Mutating a minibinder against an alphaproteobacterial toxin

The target is a toxin from Alphaproteobacteria, or possibly one domain of it: MRRLDFARAALADLDAIYRHSLTEFGEAQADHYAGMIDAAFQLLAEFPEAGVLVPDRVDGLRRRNVGAHAILYQALTNRVRIVRLLHQRMDPNRHL

The starting binder has 92 residues: NLEAANRFFDYAMDRFVDVAPRKKAVKNSKLRKKVQKKIKEAAKLREEFIRLAEEEEEEEDDDDDDHDALYTALYYLFIIIIKIKQLLRENQ

Computed backbone of the complex, before any changes:
Amino acid sequence: MRRLDFARAALADLDAIYRHSLTEFGEAQADHYAGMIDAAFQLLAEFPEAGVLVPDRVDGLRRRNVGAHAILYQALTNRVRIVRLLHQRMDPNRHL
Amino acid sequence: NLEAANRFFDYAMDRFVDVAPRKKAVKNSKLRKKVQKKIKEAAKLREEFIRLAEEEEEEEDDDDDDHDALYTALYYLFIIIIKIKQLLRENQ
Repeated sequence: MRRLDFARAALADLDAIYRHSLTEFGEAQADHYAGMIDAAFQLLAEFPEAGVLVPDRVDGLRRRNVGAHAILYQALTNRVRIVRLLHQRMDPNRHL
Repeated sequence: NLEAANRFFDYAMDRFVDVAPRKKAVKNSKLRKKVQKKIKEAAKLREEFIRLAEEEEEEEDDDDDDHDALYTALYYLFIIIIKIKQLLRENQ
């Protein structure tokens, strides 16, 4: 099981997602959704190649969906680095 | 940058303060031990975050990729607070 690391942009994405969920659905639902996302991170730490490679990149970026969002991450030698969390309708190449 | 990370940290710690009093009302000893363990882990993560943030004040203009350790500590502090809240909610 690889170590999880987080880029600054991933934290900013998480903050925005969590605050939106708080405003729209309340704390219990926001906490539950954050827990779903965390479980997806743990899955990627155990199975780093579970996400599909994002086309037209040289950095090995992968994508795995969770809820309404996509986790964009790198499967590195000793770690999984979470790079972004984008809404599923967003083009990853436009927002990376 | 460091300022944005500190605002996220402050939000997480404000929520932590909201849940800490609730552990005293927990009657289930198995649940109480789980909550106490996570609160101890959160305290350690808080100390690690503070240490990392102090180190980065000298390097605020550096590449953000060099600060993965800080953002990772902040994530784990955030998520452990959420897990404490969920444990308390399930039994309160």

The site is mostly helical. Target Phe6, Leu11, Leu14, Tyr18, Ala34 and Phe41 offer a largely nonpolar surface, accompanied by acidic Glu27, Asp31 and Asp38 and basic Arg8, Arg79 and Arg81. The binder meets it with its first and third helices and an acidic loop.

Every structure and effect on binding here is computed rather than measured. Each variant mutates the incumbent, the best binder so far.

1. Assume tyrosine 75 to histidine and lysine 85 to aspartate are introduced. Tyr75 lies against target Phe6, Leu14 and Phe41 and hydrogen-bonds to Asp38, while Lys85 bonds with target Tyr18, Glu27 and Asp31. Is binding predicted to drop? Prediction: Yes, sharply. The binder can no longer be placed with confidence. Plausibly histidine covers the nonpolar patch poorly and aspartate repels the target's acids.

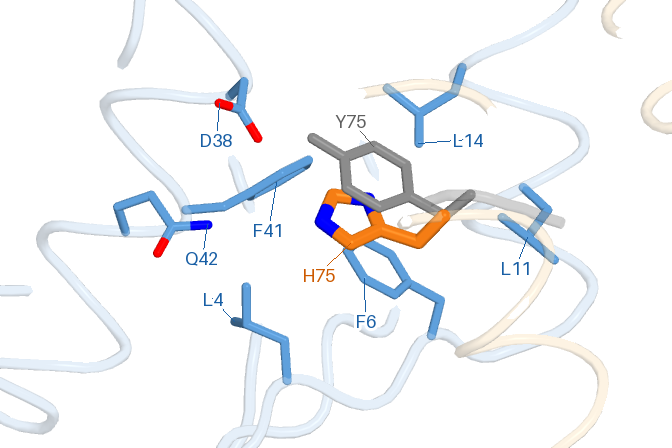
Tyrosine 75 (gray) to histidine (orange), with target residues including Phe6, Leu14, Asp38 and Phe41 in blue. The close-ups each come from a single predicted structure, whose polar contacts are dashed; some don't hold up in repeat predictions, and the text doesn't count them.

2. Binder Tyr71 rests on target Ala7, Arg8 and Leu11, binder Tyr75 on the Phe6 patch, and binder Ile82 on Tyr18 and Asp31. Tighter or looser binding after tyrosine 71 to histidine, tyrosine 75 to phenylalanine and isoleucine 82 to leucine? Prediction: Looser. Both new rings stay packed, but Phe75 cannot hydrogen-bond to target Asp38, Leu82 leaves target Tyr18, and salt bridges elsewhere break. Any of these may contribute.

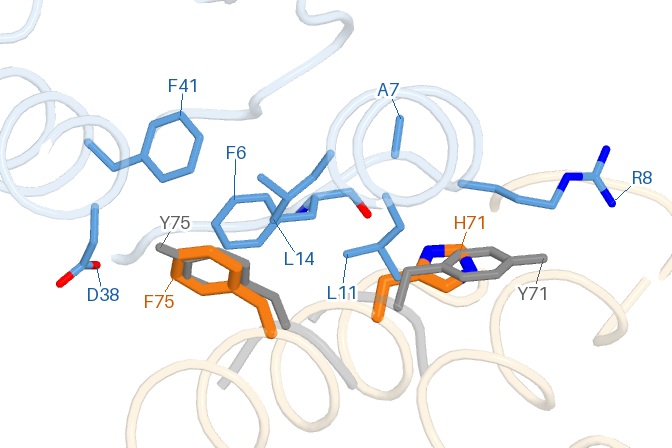
Tyrosine 75 to phenylalanine and tyrosine 71 to histidine, near target Phe6, Leu11 and Asp38.

3. Do valine 35 to isoleucine and isoleucine 82 to valine make a weaker binder? Val35, in the second helix, has no lasting target contact; Ile82 touches target Tyr18 and Asp31. Prediction: No, a stronger one, and both mutations carry forward. Val82 keeps target Asp31, and binder Ile79 gains target Ala34. A smaller residue may let the third helix settle better, though neither mutation is tested alone.

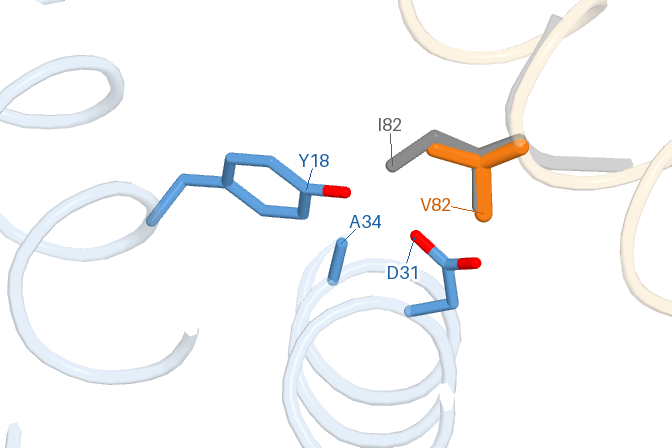
Isoleucine 82 to valine, beside target Tyr18, Asp31 and Ala34.

4. Assume tyrosine 11 to histidine and arginine 89 to tyrosine. Tyr11 contacts target Tyr18, Leu22 and Glu27; Arg89 forms salt bridges with target Glu27 and Asp31. Is binding predicted to drop? Prediction: Yes, it drops. His11 retains only target Tyr18, and Tyr89 hydrogen-bonds to target Glu27. Losing a positive charge beside these acids is a likely cost.

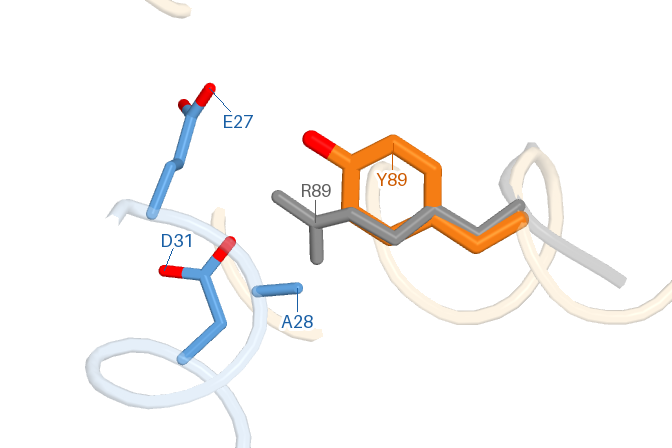
Arginine 89 to tyrosine, facing target Glu27, Ala28 and Asp31.

5. Binder Arg7 pairs with target Asp15 but sits near the target's like-charged Arg19; binder Lys85 engages Tyr18, Glu27 and Asp31. Tighter or looser after arginine 7 to tyrosine and lysine 85 to threonine? Prediction: Neither, really, so the incumbent stays. Tyr7 leans on target Arg19, while Thr85 only grazes the acids. Either Lys85 is dispensable, or relief of repulsion at position 7 offsets its loss.

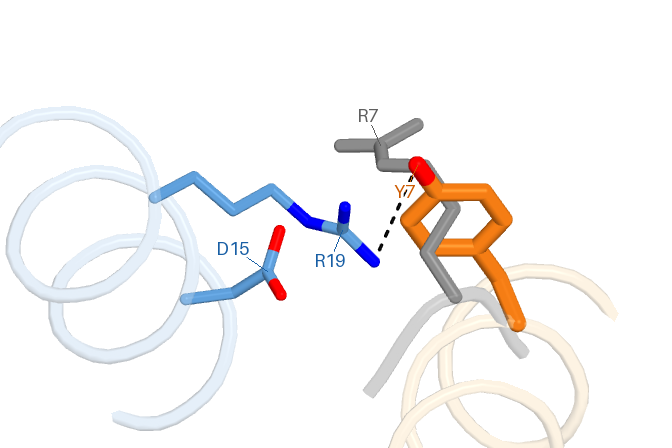
Arginine 7 to tyrosine, near target Asp15 and Arg19.

6. Do aspartate 68 to glutamate, tyrosine 71 to isoleucine and lysine 83 to leucine weaken the binder? Asp68 pairs with target Arg79 and Arg81, Tyr71 covers target Phe6, Ala7, Arg8 and Leu11, and Lys83 pairs with target Asp38. Prediction: Yes, greatly. Glu68 keeps its salt bridges, but Ile71 loses target Ala7 and Leu83 disengages. The missing ring and charge pair probably both matter.

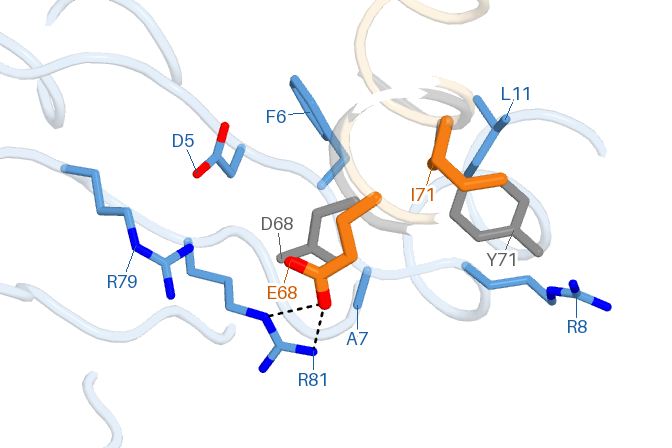
Aspartate 68 to glutamate and tyrosine 71 to isoleucine, with target Ala7, Leu11, Arg79 and Arg81.

7. Assume alanine 5 to valine and phenylalanine 78 to threonine. Ala5 brushes target Leu11; Phe78 presses against target Tyr18 and Ala34. Is binding expected to fall? Prediction: Yes, steeply. Neither replacement holds a contact, and binder Phe8 loses target Leu11. Threonine seems too short to span the gap the ring fills.

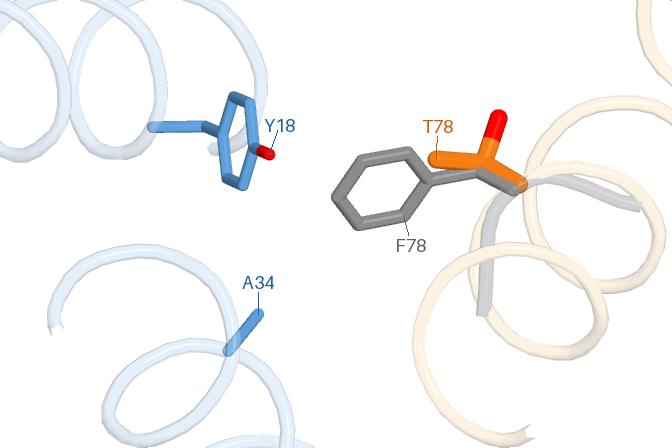
Phenylalanine 78 to threonine, opposite target Tyr18 and Ala34.

8. Binder Asp68 bridges to target Arg79 and Arg81, and binder Val82 touches Asp31. Tighter or looser after aspartate 68 to threonine and valine 82 to asparagine? Prediction: Much looser. Asn82 still meets target Asp31, but Thr68 touches only target Asp5. The lost charge pairing is the likeliest cause, although a polar residue at 82 may also cost something.

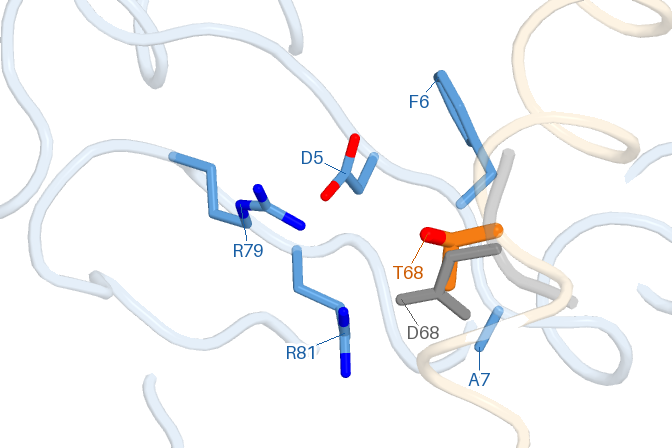
Aspartate 68 to threonine, near target Asp5, Arg79 and Arg81.

9. Do tyrosine 75 to arginine and lysine 83 to glutamate make a weaker binder? Both original residues bond with target Asp38, and Tyr75 also covers the nonpolar patch. Prediction: Yes, far weaker. No reliable bound arrangement emerges. Presumably arginine's charge is costly to bury, and glutamate turns attraction to Asp38 into repulsion.

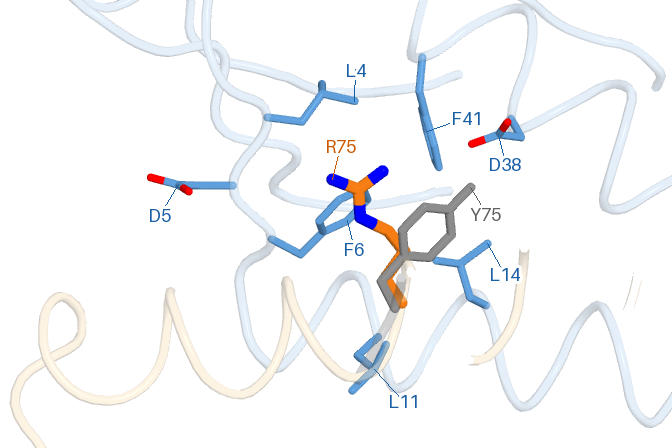
Tyrosine 75 to arginine, laid onto the earlier design's pose near target Phe6, Leu14, Asp38 and Phe41.

10. Assume leucine 74 to phenylalanine, lysine 85 to valine and glutamine 86 to histidine. Leu74 touches target Leu11, Lys85 bonds with target Tyr18, Glu27 and Asp31, and Gln86 also meets Asp31. Is binding predicted to drop? Prediction: Yes. Phe74 keeps its partner, but Val85 scarcely reaches the acids and His86 loses contact. Giving up these neighbouring polar contacts together may explain the decline.

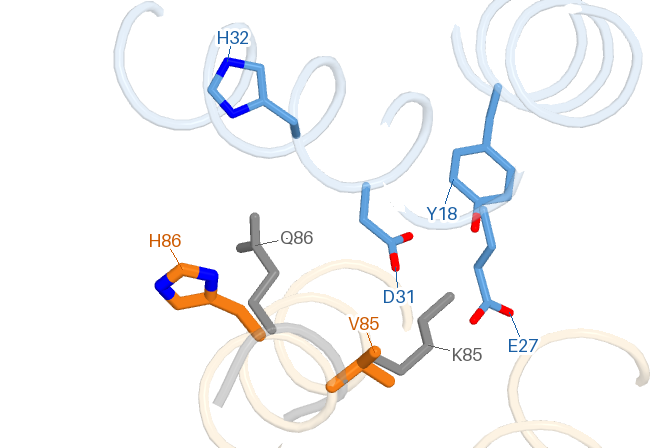
Lysine 85 to valine and glutamine 86 to histidine, with target Tyr18, Glu27, Asp31 and His32.

11. Binder Arg7 pairs with target Asp15, while the binder's Tyr75 and Phe78 cover the nonpolar surface. Tighter or looser after arginine 7 to serine, tyrosine 75 to methionine and phenylalanine 78 to leucine? Prediction: Far looser. Ser7 and Leu78 disengage; Met75 touches target Phe6, Leu11 and Leu14 but misses Phe41 and Asp38. Hydrophobic character apparently cannot replace the rings' reach and shape.

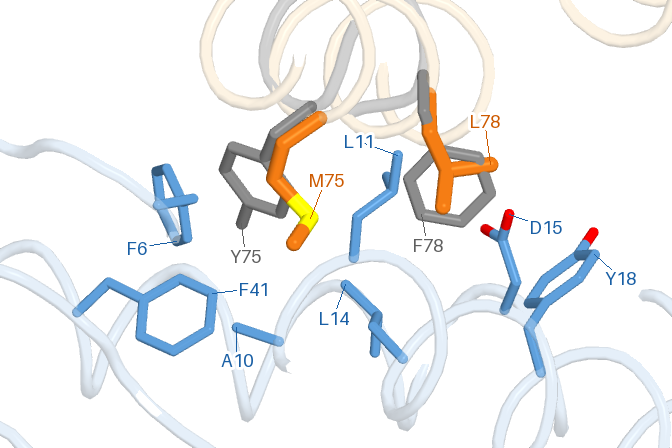
Tyrosine 75 to methionine and phenylalanine 78 to leucine, near target Phe6, Leu14, Tyr18 and Phe41.

12. Do asparagine 1 to threonine and lysine 83 to isoleucine weaken the binder? Asn1 skims target Arg8, and Lys83 pairs with target Asp38. Prediction: Yes, it is weaker. Thr1 remains just as marginal, whereas Ile83 has no steady partner, which points to the broken salt bridge as the probable cause.

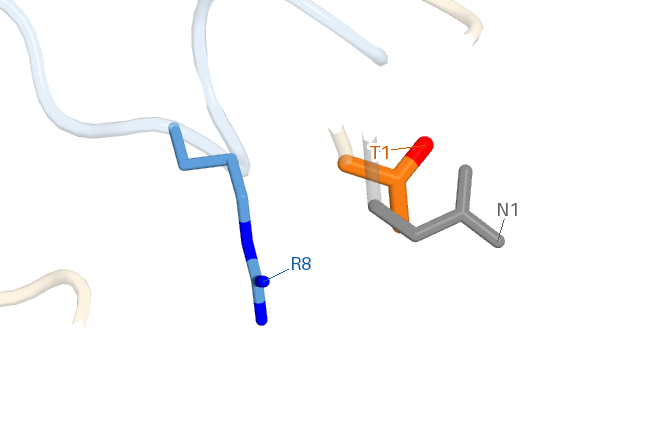
Asparagine 1 to threonine, beside target Arg8.

13. Assume alanine 4 to phenylalanine, alanine 25 to lysine and aspartate 65 to isoleucine. Ala4 touches target Ala12, Ala25 has no partner, and Asp65, in the loop, pairs with target Arg81. Is binding predicted to drop? Prediction: No, it rises, and this variant becomes the incumbent. Phe4 spreads across target Arg8, Leu11, Ala12 and Asp15, and binder Phe78 gains target Leu14. Lys25 and Ile65 make no steady contact. The added packing probably outweighs contacts lost at binder positions 7, 11 and 65, though Phe4's share is not isolated.

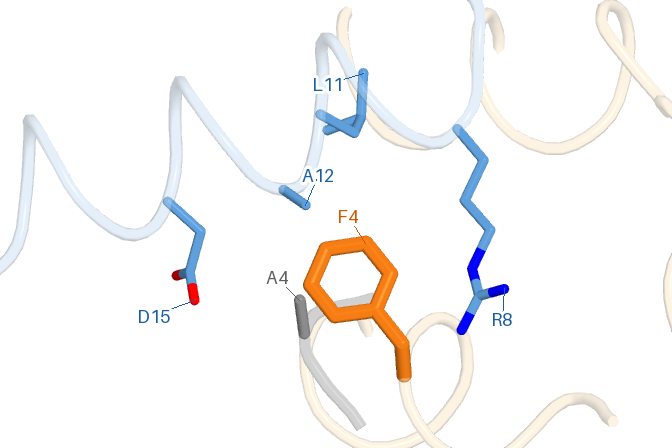
Alanine 4 to phenylalanine, with target Arg8, Leu11, Ala12 and Asp15.

14. Binder Asp10 and Phe49, in the first and second helices, have no lasting target contacts. Tighter or looser after aspartate 10 to glycine and phenylalanine 49 to tyrosine? Prediction: Neither, really, and the incumbent is kept. The replacements also stay off the target, which likely explains the indifference.

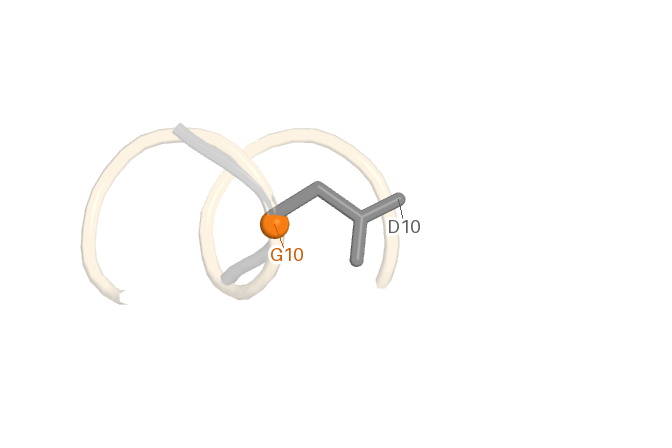
Aspartate 10 to glycine, with no target residue near enough to draw.

15. Do phenylalanine 8 to leucine, arginine 15 to tyrosine and leucine 74 to aspartate make a weaker binder? Phe8 lies on target Leu11 and Asp15, Arg15 pairs with target Glu27, and Leu74 now only grazes target Leu11. Prediction: Yes, much weaker. Leu8 and Tyr15 disengage, Asp74 meets target Leu11, and binder Phe4 loses some packing. Removing a ring and adding a charge probably both suit this nonpolar spot poorly.

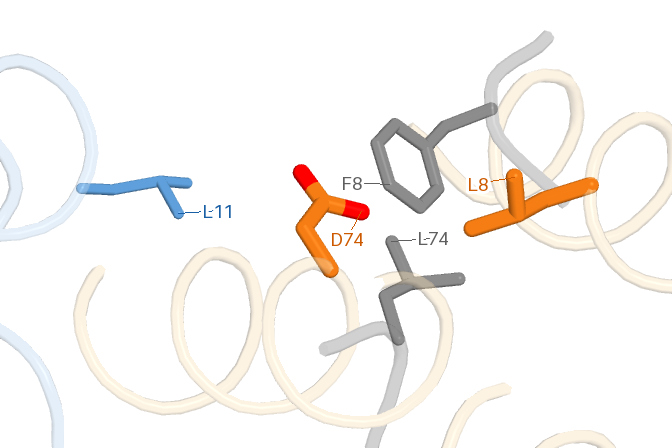
Phenylalanine 8 to leucine and leucine 74 to aspartate near target Leu11, with the old binder laid onto the new pose.

16. Assume phenylalanine 4 to tyrosine, leucine 74 to methionine and arginine 89 to aspartate. Phe4 covers the area around target Leu11, which Leu74 brushes; Arg89 pairs with target Glu27 and Asp31. Is binding expected to fall? Prediction: Yes, by a lot. Met74 packs against target Leu11, but Tyr4 merely skims target Arg8 and Asp89 loses contact. The added hydroxyl may be hard to accommodate, and the reversed charge likely repels the acids.

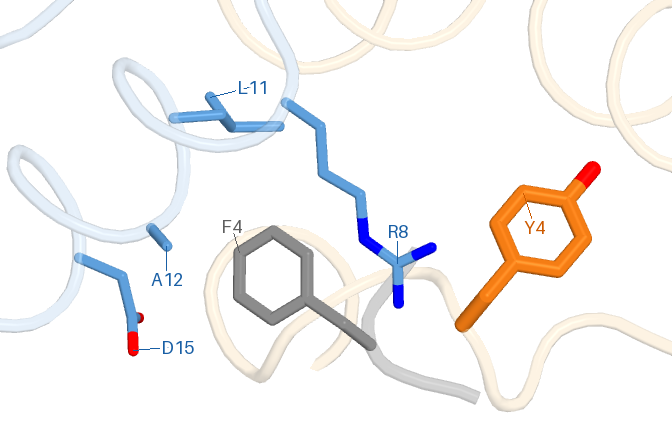
Phenylalanine 4 to tyrosine, near target Arg8, Leu11, Ala12 and Asp15.

17. Binder Ile79 rests on target Ala34 and Asp38, and binder Val82 on Asp31 and Ala34. Tighter or looser after isoleucine 79 to valine and valine 82 to histidine? Prediction: Much looser. His82 reaches target Tyr18 and hydrogen-bonds to Asp31, yet binder positions 78, 79 and 82 all lose target Ala34. A bulkier residue beside a shortened one may spoil the close fit.

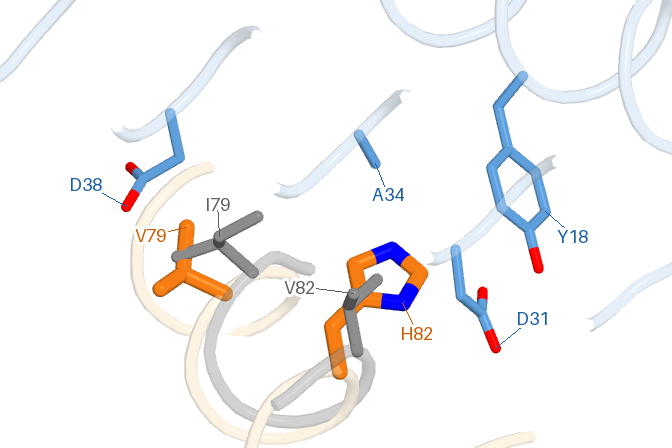
Valine 82 to histidine and isoleucine 79 to valine, with target Tyr18, Asp31, Ala34 and Asp38.

18. Do tyrosine 11 to leucine and phenylalanine 78 to valine weaken the binder? Tyr11 now hardly reaches target Tyr18 and Leu22, while Phe78 contacts target Leu14, Tyr18 and Ala34. Prediction: Yes, greatly. Binder Leu11 only brushes target Arg19, and Val78 holds no contact. Since position 11 is already peripheral, the missing ring at 78 is the likelier cause.

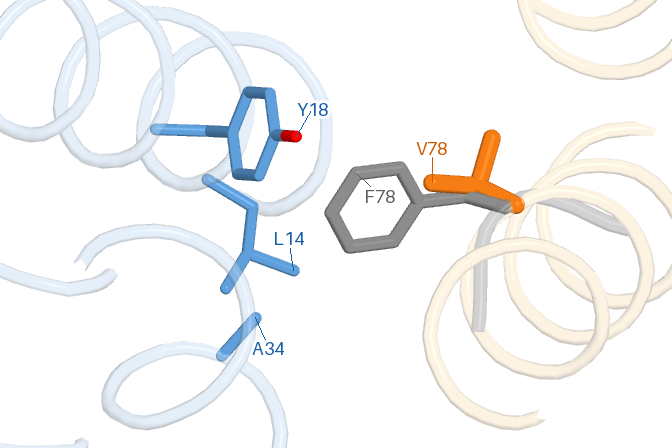
Phenylalanine 78 to valine, opposite target Leu14, Tyr18 and Ala34.

The best design is variant 13, predicted to bind far better than the start, with a confidently modelled interface. It carries Ile35 and Val82 from variant 3, plus Phe4, Lys25 and Ile65: NLEFANRFFDYAMDRFVDVAPRKKKVKNSKLRKKIQKKIKEAAKLREEFIRLAEEEEEEEDDDDIDHDALYTALYYLFIIIVKIKQLLRENQ

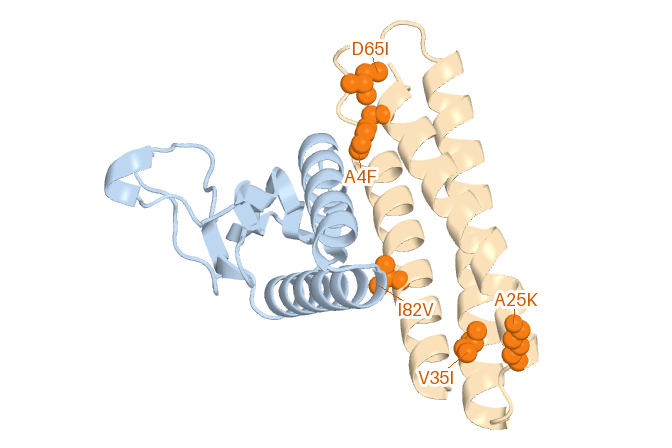
The final complex, with the target pale blue, the binder pale orange and side chains that differ from the start as orange spheres.

What, then, does this target want? The predictions favor aromatic rings over its nonpolar surface: binder Phe4, Phe8 and Tyr71 around target Leu11, binder Phe78 against Leu14, Tyr18 and Ala34, and binder Tyr75 on the Phe6 patch with a hydrogen bond to Asp38. Near target Ala34, they favor branched nonpolar residues, Ile79 and the compact Val82.

Around that core they favor complementary charges: an acid at binder position 68 for target Arg79 and Arg81, lysine at 83 for target Asp38, and arginines at 15 and 89 for the patch formed by target Glu27 and Asp31. The case for binder Lys85 is less clear. Because mutations come in groups, individual roles remain inferences, but the predictions argue against shrinking the rings, placing charges on the nonpolar surface, putting larger polar residues at 82, or facing the target's acids with more acids.